Scientist: An aspartate in a loop of our target, a Flavobacterium TonB C-terminal domain-containing protein, hydrogen-bonds to both a side chain and the backbone of the starting nanobody.

The target is: MKKLIALLLLFYATGAFSQSVATDVDNTIYDISVLDVKPSFSEGQEKLNFYINENGFAAQPKEKRNAKCFALFVVEKDGSLTDIKILGKSKVDARKSEGLIAMLQSLPKWNPGKRNGQQVRVLYVLPLGN

The nanobody binder, numbered sequentially along its chain, is: EVQLVESGGGLVQPGGSLRLSCAASGRTSDIFAMAWFRQAPGQEREFVAGIVVVTGITLYADSVRGRFTNSRDNSKNTLYLQMNSLRAEDTAVYYCAAQVSPRISSLYDEEAYDYWGQGTLVTVSS

Predicted structure:
Amino acid sequence: MKKLIALLLLFYATGAFSQSVATDVDNTIYDISVLDVKPSFSEGQEKLNFYINENGFAAQPKEKRNAKCFALFVVEKDGSLTDIKILGKSKVDARKSEGLIAMLQSLPKWNPGKRNGQQVRVLYVLPLGN
Amino acid sequence: EVQLVESGGGLVQPGGSLRLSCAASGRTSDIFAMAWFRQAPGQEREFVAGIVVVTGITLYADSVRGRFTNSRDNSKNTLYLQMNSLRAEDTAVYYCAAQVSPRISSLYDEEAYDYWGQGTLVTVSS
């Protein structure tokens, strides 16, 4: 009786501690302005601009307020991209948008953003020209 | 034109909860992002929470993460801020803001927002 009760208490306490540690996952999405290290395309910005241009968009418009649309996505902790949208004030060509999304999904993983030494999920906004 | 009207401010004790609403009217289909900012007496206006309307992605200032929840009712064009575990430091005028020109480089920047409400006062005091 006493040995069984003590064993149950030890097992219960150990299980509770392990359970608490195992269930905490930070799913926060951060803004680029609060990062120590910003996410970046693993093959560099110039290569990314080339791929964007090949899909019928102008990369890096000279005036950000002159952007016609945006590529919006989450850069995940592992550098993969999720929730990719091509958004704009006016109608964006659906075929061009699908082509750009497919291209972005096919690229090598990005270098993830970091905050306080940890890889984090980041909202990434890429302004696109005409 | 977009018009924003905040409501739900008031007096609450520390540890209490409050829900703010921001009703958007006018050309609301053009809204790309919405946010809450706040300004305490003698302080600069600061970002609290933001949302990208089409994706539902939400962002929070560190000071409120885990305590405040930003959400939007698309059918009512209304942005909500659920504020839990309120502290004296949360006392401020809370402003709703909307971006209609897609130029999101940072939702934390008040200069990114085209339209602003008049604000609603939240007082956290015992």
């Amino acid at each position: 009786m006493k040995k069984l009760i003590a064993l149950l208490l030890l097992f219960y306490a150990t299980g509770a501690f392990s359970q608490s540690v195992a269930t905490d996952v930070d799913n926060t999405i951060y803004d680029i302005s609060v990062l120590d290290v910003k996410p970046s395309f693993s093959e560099g910005q110039e290569k990314l601009n080339f791929y964007i241009n090949e899909n019928g968009f102008a990369a890096q418009p000279k005036e950000k307020r002159n952007a016609k649309c945006f590529a919006l996505f989450v850069v995940e902790k592992d550098g993969s991209l999720t929730d990719i949208k091509i958004l704009g004030k006016s109608k964006v060509d659906a075929r061009k948008s699908e082509g750009l999304i497919a291209m972005l999904q096919s690229l090598p993983k990005w270098n993830p953003g970091k905050r306080n030494g940890q890889q984090v999920r980041v909202l990434y906004v890429l302004p696109l020209g005409n | 034109e977009v018009q924003l009207v905040e409501s739900g401010g008031g007096l609450v004790q520390p540890g209490g909860s409050l829900r703010l609403s921001c009703a958007a009217s006018g050309r609301t289909s053009d809204i790309f992002a919405m946010a809450w900012f706040r300004q305490a007496p003698g302080q600069e206006r600061e970002f609290v929470a933001g949302i990208v309307v089409v994706t539902g992605i939400t962002l929070y200032a560190d000071s409120v993460r885990g305590r405040f929840t930003n959400s939007r009712d698309n059918s009512k064009n209304t942005l909500y801020l659920q504020m839990n575990s309120l502290r004296a430091e949360d006392t401020a005028v809370y402003y709703c803001a909307a971006q209609v020109s897609p130029r999101i480089s940072s939702l934390y920047d008040e200069e990114a927002y085209d339209y602003w409400g008049q604000g609603t006062l939240v007082t956290v005091s015992s």

Colleague: That is target Asp31, met by Ser106 and Leu107 of the binder's CDR3. Nearby, CDR2 and CDR3 cover target strands bearing Phe70, Leu87, Leu123 and Val125. All structures and outcomes here are computed, and none is confirmed by experiment.

Scientist: Is binding preserved in the S106N mutant?

Colleague: No, it is predicted to be reduced. Binder Ser106 hydrogen-bonds to target Asp31 and Ser33, and the longer asparagine may not fit that spacing. The mutant has no reliable pose, so this is an inference. The starting design remains our reference, the best so far.

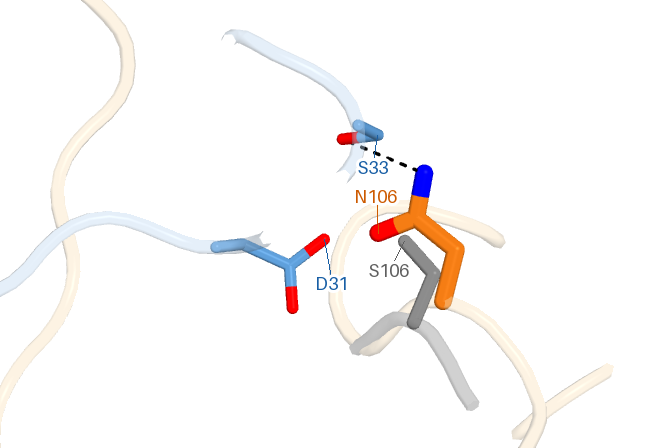
S106N is shown with target Asp31 and Ser33, with the old side chain gray, the new one orange and target residues blue. These views use one predicted model apiece and draw its polar contacts as dashes; the text follows the consensus of the predictions, so the two can differ.

Scientist: What happens when the binder carries V54L, L59N and R103N?

Colleague: Predicted binding deteriorates. In the reference, Val54 rests on target Leu87, Leu59 lies against target Ile29, Tyr30 and Leu123, and Arg103 grazes target Phe70. A polar asparagine may suit Leu59's greasy patch poorly, but the mutant cannot be placed confidently, and any of the three could be responsible.

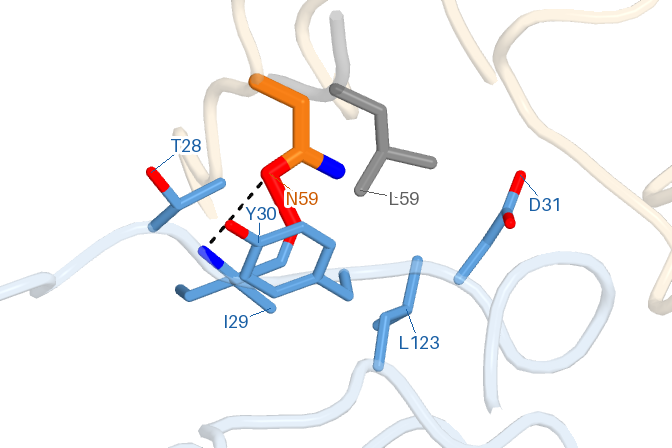
L59N is shown with target Ile29, Tyr30 and Leu123.

Scientist: Good or bad for binding: V52F?

Colleague: Bad, by prediction. Val52 in CDR2 only brushes target Leu72 and Leu123. Perhaps there is no room for a ring, though there is no trustworthy pose to show it.

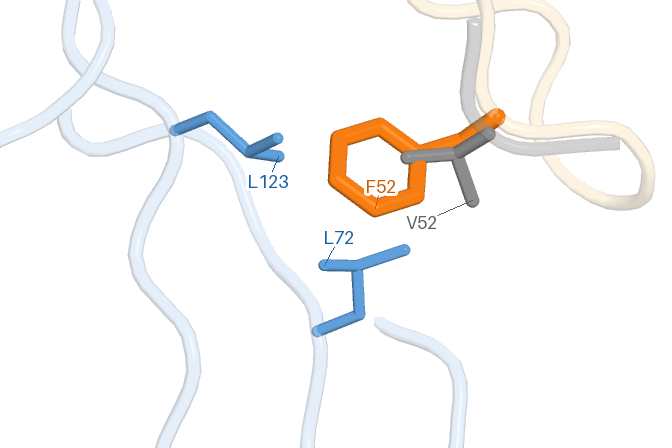
V52F is shown with target Leu72 and Leu123.

Scientist: Is L107I with Y108A harmful or helpful to the complex?

Colleague: Helpful, by a large predicted margin, and this becomes the reference. Binder Ile107 keeps the backbone hydrogen bond to target Asp31 and adds packing against target Leu123. Binder Ala108 gives up the tyrosine's contact with target Val34 but makes its own backbone bond to Asp31. CDR3 seems to settle more snugly, although neither substitution can take the credit alone.

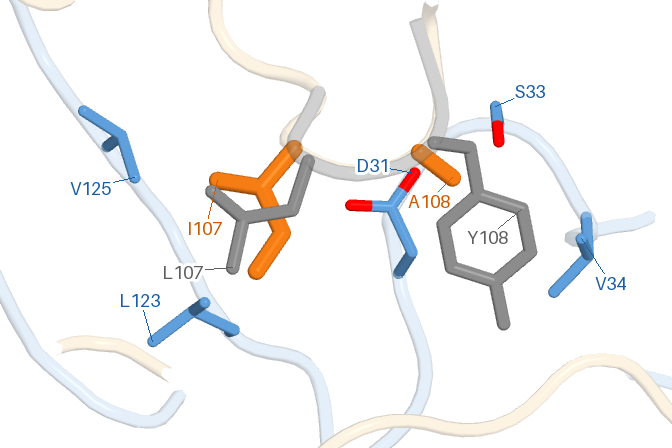
L107I and Y108A are shown with target Asp31, Val34 and Leu123.

Scientist: Imagine that reference with only L59N and P102I added. How would its affinity compare?

Colleague: Much lower affinity is expected. Binder Leu59 touches target Tyr30, Asp31 and Leu123, while Pro102 in CDR3 sits on target Phe70 and Val125. Two packing sites may be disturbed at once, but the mutant's placement is uncertain.

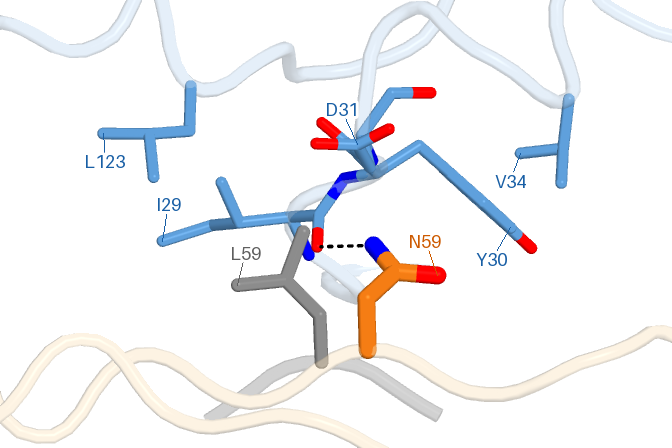
L59N is shown with target Tyr30, Asp31 and Leu123.

Scientist: Is binding preserved with L59R and S101T?

Colleague: No, it drops sharply in the prediction, leaving no dependable pose. Binder Ser101 only skims target Ala67, Phe70 and Lys89. Arginine at 59 might seem a partner for target Asp31, but it also brings a long, charged group to where leucine meets nonpolar surface. That could explain the loss, though S101T may contribute.

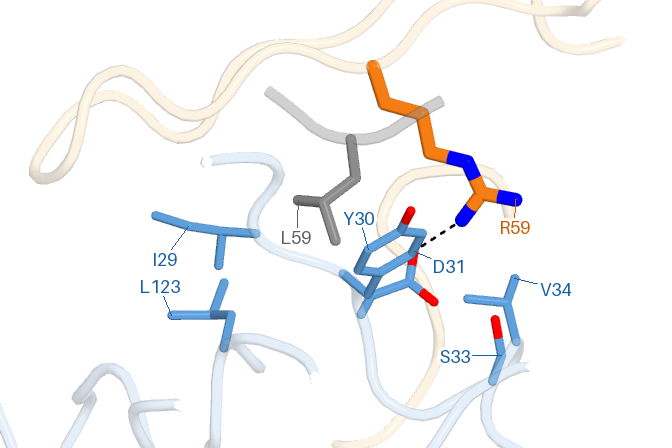
L59R is shown with target Tyr30, Asp31 and Leu123.

Scientist: What happens with I107F?

Colleague: Modelled binding improves, and the substitution is carried forward. Binder Phe107 retains the backbone bond to target Asp31 and spans both Leu123 and Val125 of the target, where isoleucine packs only against Leu123. The broader ring probably covers that hydrophobic strand more fully.

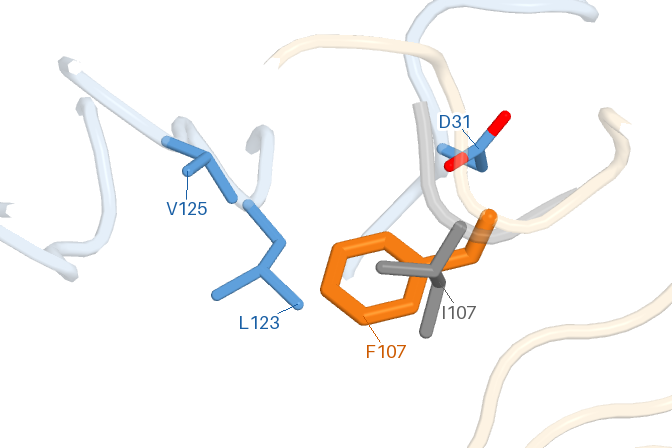
I107F is shown with target Asp31, Leu123 and Val125.

Scientist: Good or bad: P102A?

Colleague: Bad, as computed. Alanine still meets target Phe70, but binder Val54 loses its contact with target Lys85. Alanine offers less nonpolar surface than proline and restrains the loop less, and either could matter.

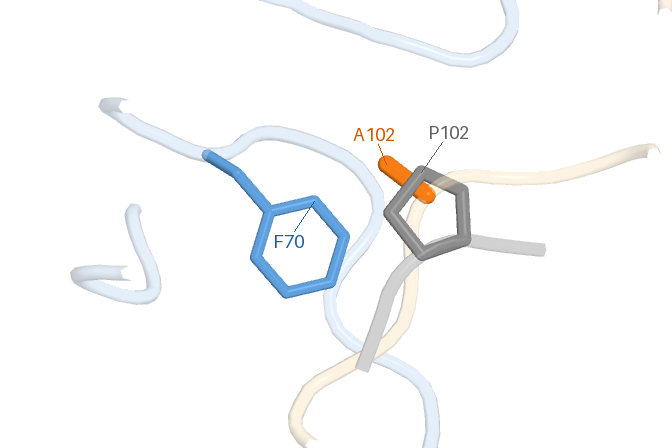
P102A is shown with target Phe70.

Scientist: Are P102V and A108F together harmful or helpful?

Colleague: Helpful in the prediction, so both join the reference. Binder Val102 keeps the contact with target Phe70. Binder Phe108 lies against target Asp31 and Val34, where alanine by now makes only glancing contact with the loop. The added nonpolar surface plausibly helps, but the two effects cannot be separated.

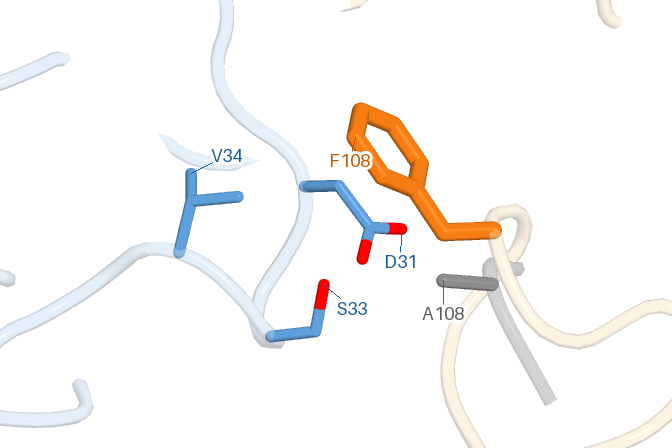
A108F is shown with target Asp31, Ser33 and Val34.

Scientist: Suppose a mutant differs only by R103S, D109N and A112V. How would its affinity compare?

Colleague: Predicted affinity is comparable, and the reference stands. Binder residue 103 just grazes target Val125 either way, and 109 and 112 make no lasting contact with the target, so little changes at the interface.

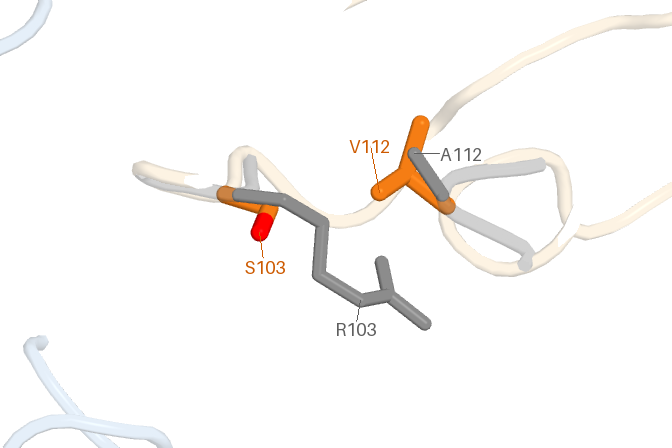
R103S and A112V are shown, with no target residue near enough to draw.

Scientist: Is binding preserved with Q99R, R103S and E110K?

Colleague: Preserved and improved, the prediction says, and all three are kept. Binder residues 99 and 110 have no stable target contact before or after, and Ser103 only skims target Phe70 and Val125. Elsewhere, binder Val102 gains target Leu87, while binder Phe32 loses target Leu72. CDR3 becomes more positive and may shift, but the contacts do not clearly explain the gain.

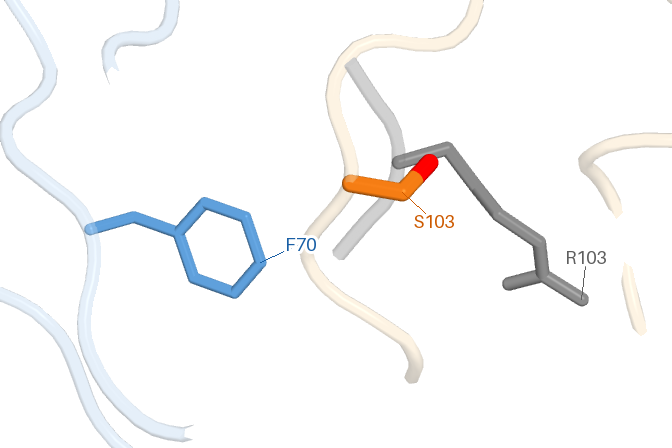
R103S is shown with target Phe70.

Scientist: What happens when the binder carries T55N and S105A?

Colleague: Binding is expected to stay level, so neither is kept. In CDR2, Thr55's packing against target Lys85 gives way to light touches on it and its neighbours, while binder Val54 picks up Lys85, perhaps compensating. Binder residue 105 has no consistent partner in either form.

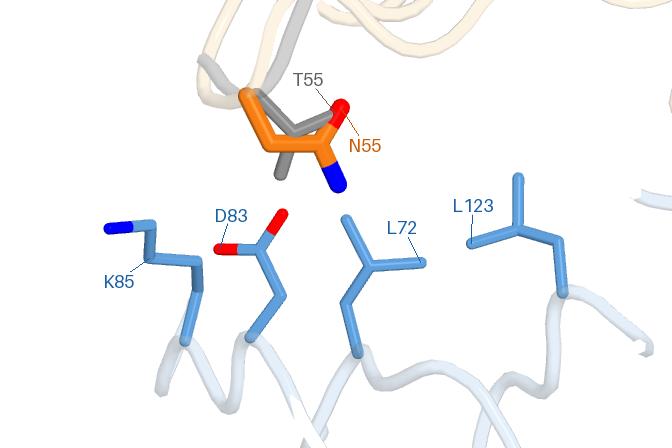
T55N is shown with target Leu72, Asp83, Lys85 and Leu123.

Scientist: Good or bad: T58W with F108R?

Colleague: Bad for predicted binding. Binder Trp58, like threonine, hardly reaches target Ile29, and Arg108 still lies against target Asp31 and Val34. However, binder Ile57, Leu59 and Val102 lose target Leu123, Ile29 and Leu87, respectively. A few contacts form elsewhere, but apparently do not make up for that hydrophobic packing.

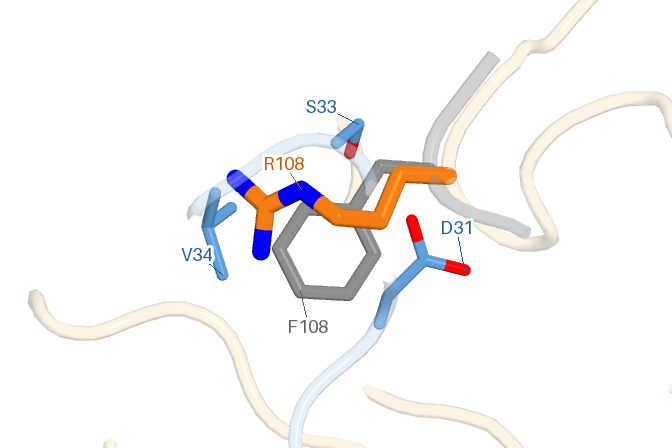
F108R is shown with target Asp31, Ser33 and Val34.

Scientist: Is T55N with A112V harmful or helpful?

Colleague: Neither; it is modelled as roughly neutral, and the reference holds. Again binder Asn55 sits more loosely on target Lys85 while binder Val54 takes up that contact. Binder Val112, like alanine, has no steady partner on the target.

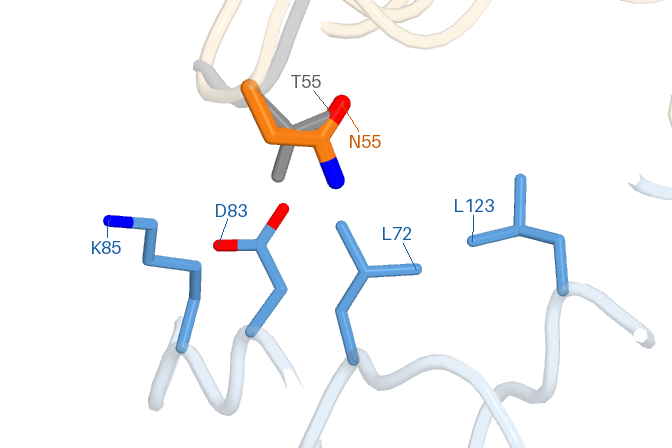
T55N is shown with target Leu72, Asp83, Lys85 and Leu123.

Scientist: Imagine the reference with S106N, F107L and F108R. How would its affinity compare?

Colleague: Predicted affinity is far lower. Binder Asn106 loses the hydrogen bonds to target Asp31 and Ser33. Binder Leu107 loses both the backbone bond to Asp31 and the packing against target Leu123 and Val125. Binder Arg108 does gain a salt bridge to Asp31, but one charge pair seems a poor exchange for that network.

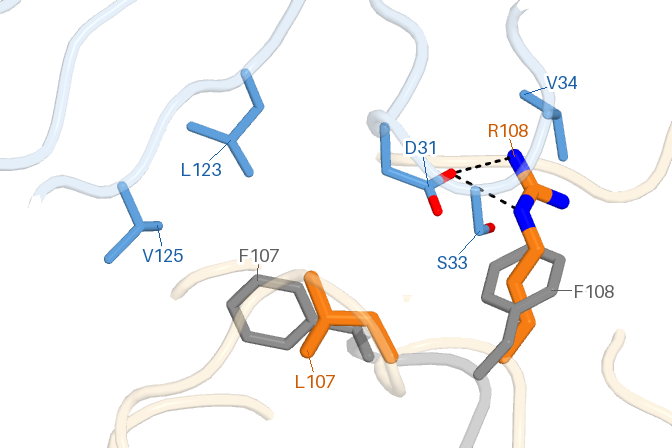
F107L and F108R are shown with target Asp31, Val34, Leu123 and Val125.

Scientist: Is binding preserved with L59M, I104T and F107W?

Colleague: No, computed binding is reduced. Binder Met59 trades target Ile29 for Asp31, and Thr104 keeps target Pro127 while adding Val125. Binder Trp107 keeps its backbone bond and target Leu123, but leans on Asp31 instead of Val125. Binder Val102 also loses target Leu87. The hydrophobic fit may be poorer, though no single substitution can be blamed.

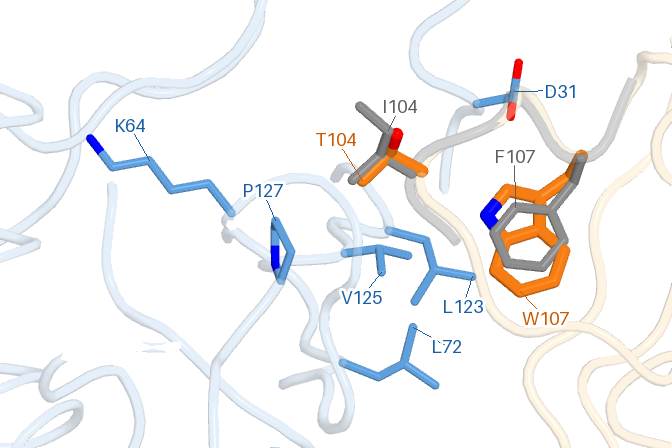
I104T and F107W are shown with target Asp31, Leu123, Val125 and Pro127.

Scientist: Which design comes out best overall?

Colleague: The one carrying Q99R, P102V, R103S, L107F, Y108F and E110K. It is predicted to bind far better than the start, with a confidently modelled interface.

Its sequence is: EVQLVESGGGLVQPGGSLRLSCAASGRTSDIFAMAWFRQAPGQEREFVAGIVVVTGITLYADSVRGRFTNSRDNSKNTLYLQMNSLRAEDTAVYYCAARVSVSISSFFDKEAYDYWGQGTLVTVSS

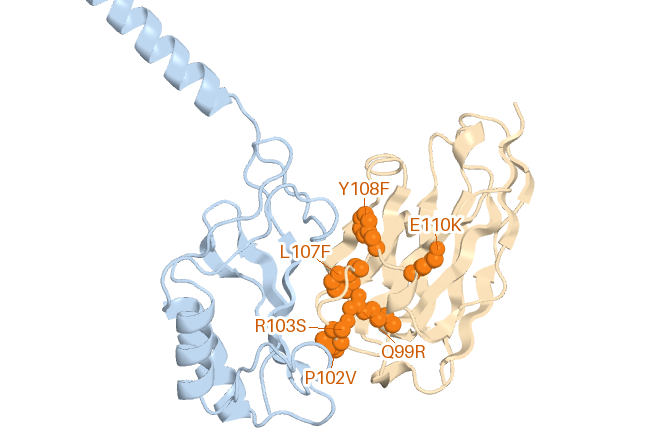
The final complex is shown with the target pale blue, the binder pale orange and side chains that differ from the start as orange spheres.

Scientist: So what does this target want from a binder?

Colleague: The predictions favor hydrogen bonds to its Asp31 loop, flanked by hydrophobic packing. On the binder, that means a small hydroxyl at 106 and phenylalanine at 107, whose backbone holds target Asp31 while its ring covers target Leu123 and Val125. Binder Val102 and Phe108 are favored as a pair, facing target Phe70 and Val34. In CDR2, Ile57 and Leu59 cover target Ile29 and Leu123, and every mutant replacing Leu59 fares worse, though always alongside other substitutions. Binder positions 55, 105, 109 and 112 appear more tolerant.

The predictions argue against asparagine at 106, phenylalanine at 52 and alanine at 102. Less certainly, since the evidence comes from combinations, they also disfavor polar or charged residues at 59, tryptophan at 107 and arginine at 108, even when it forms a salt bridge.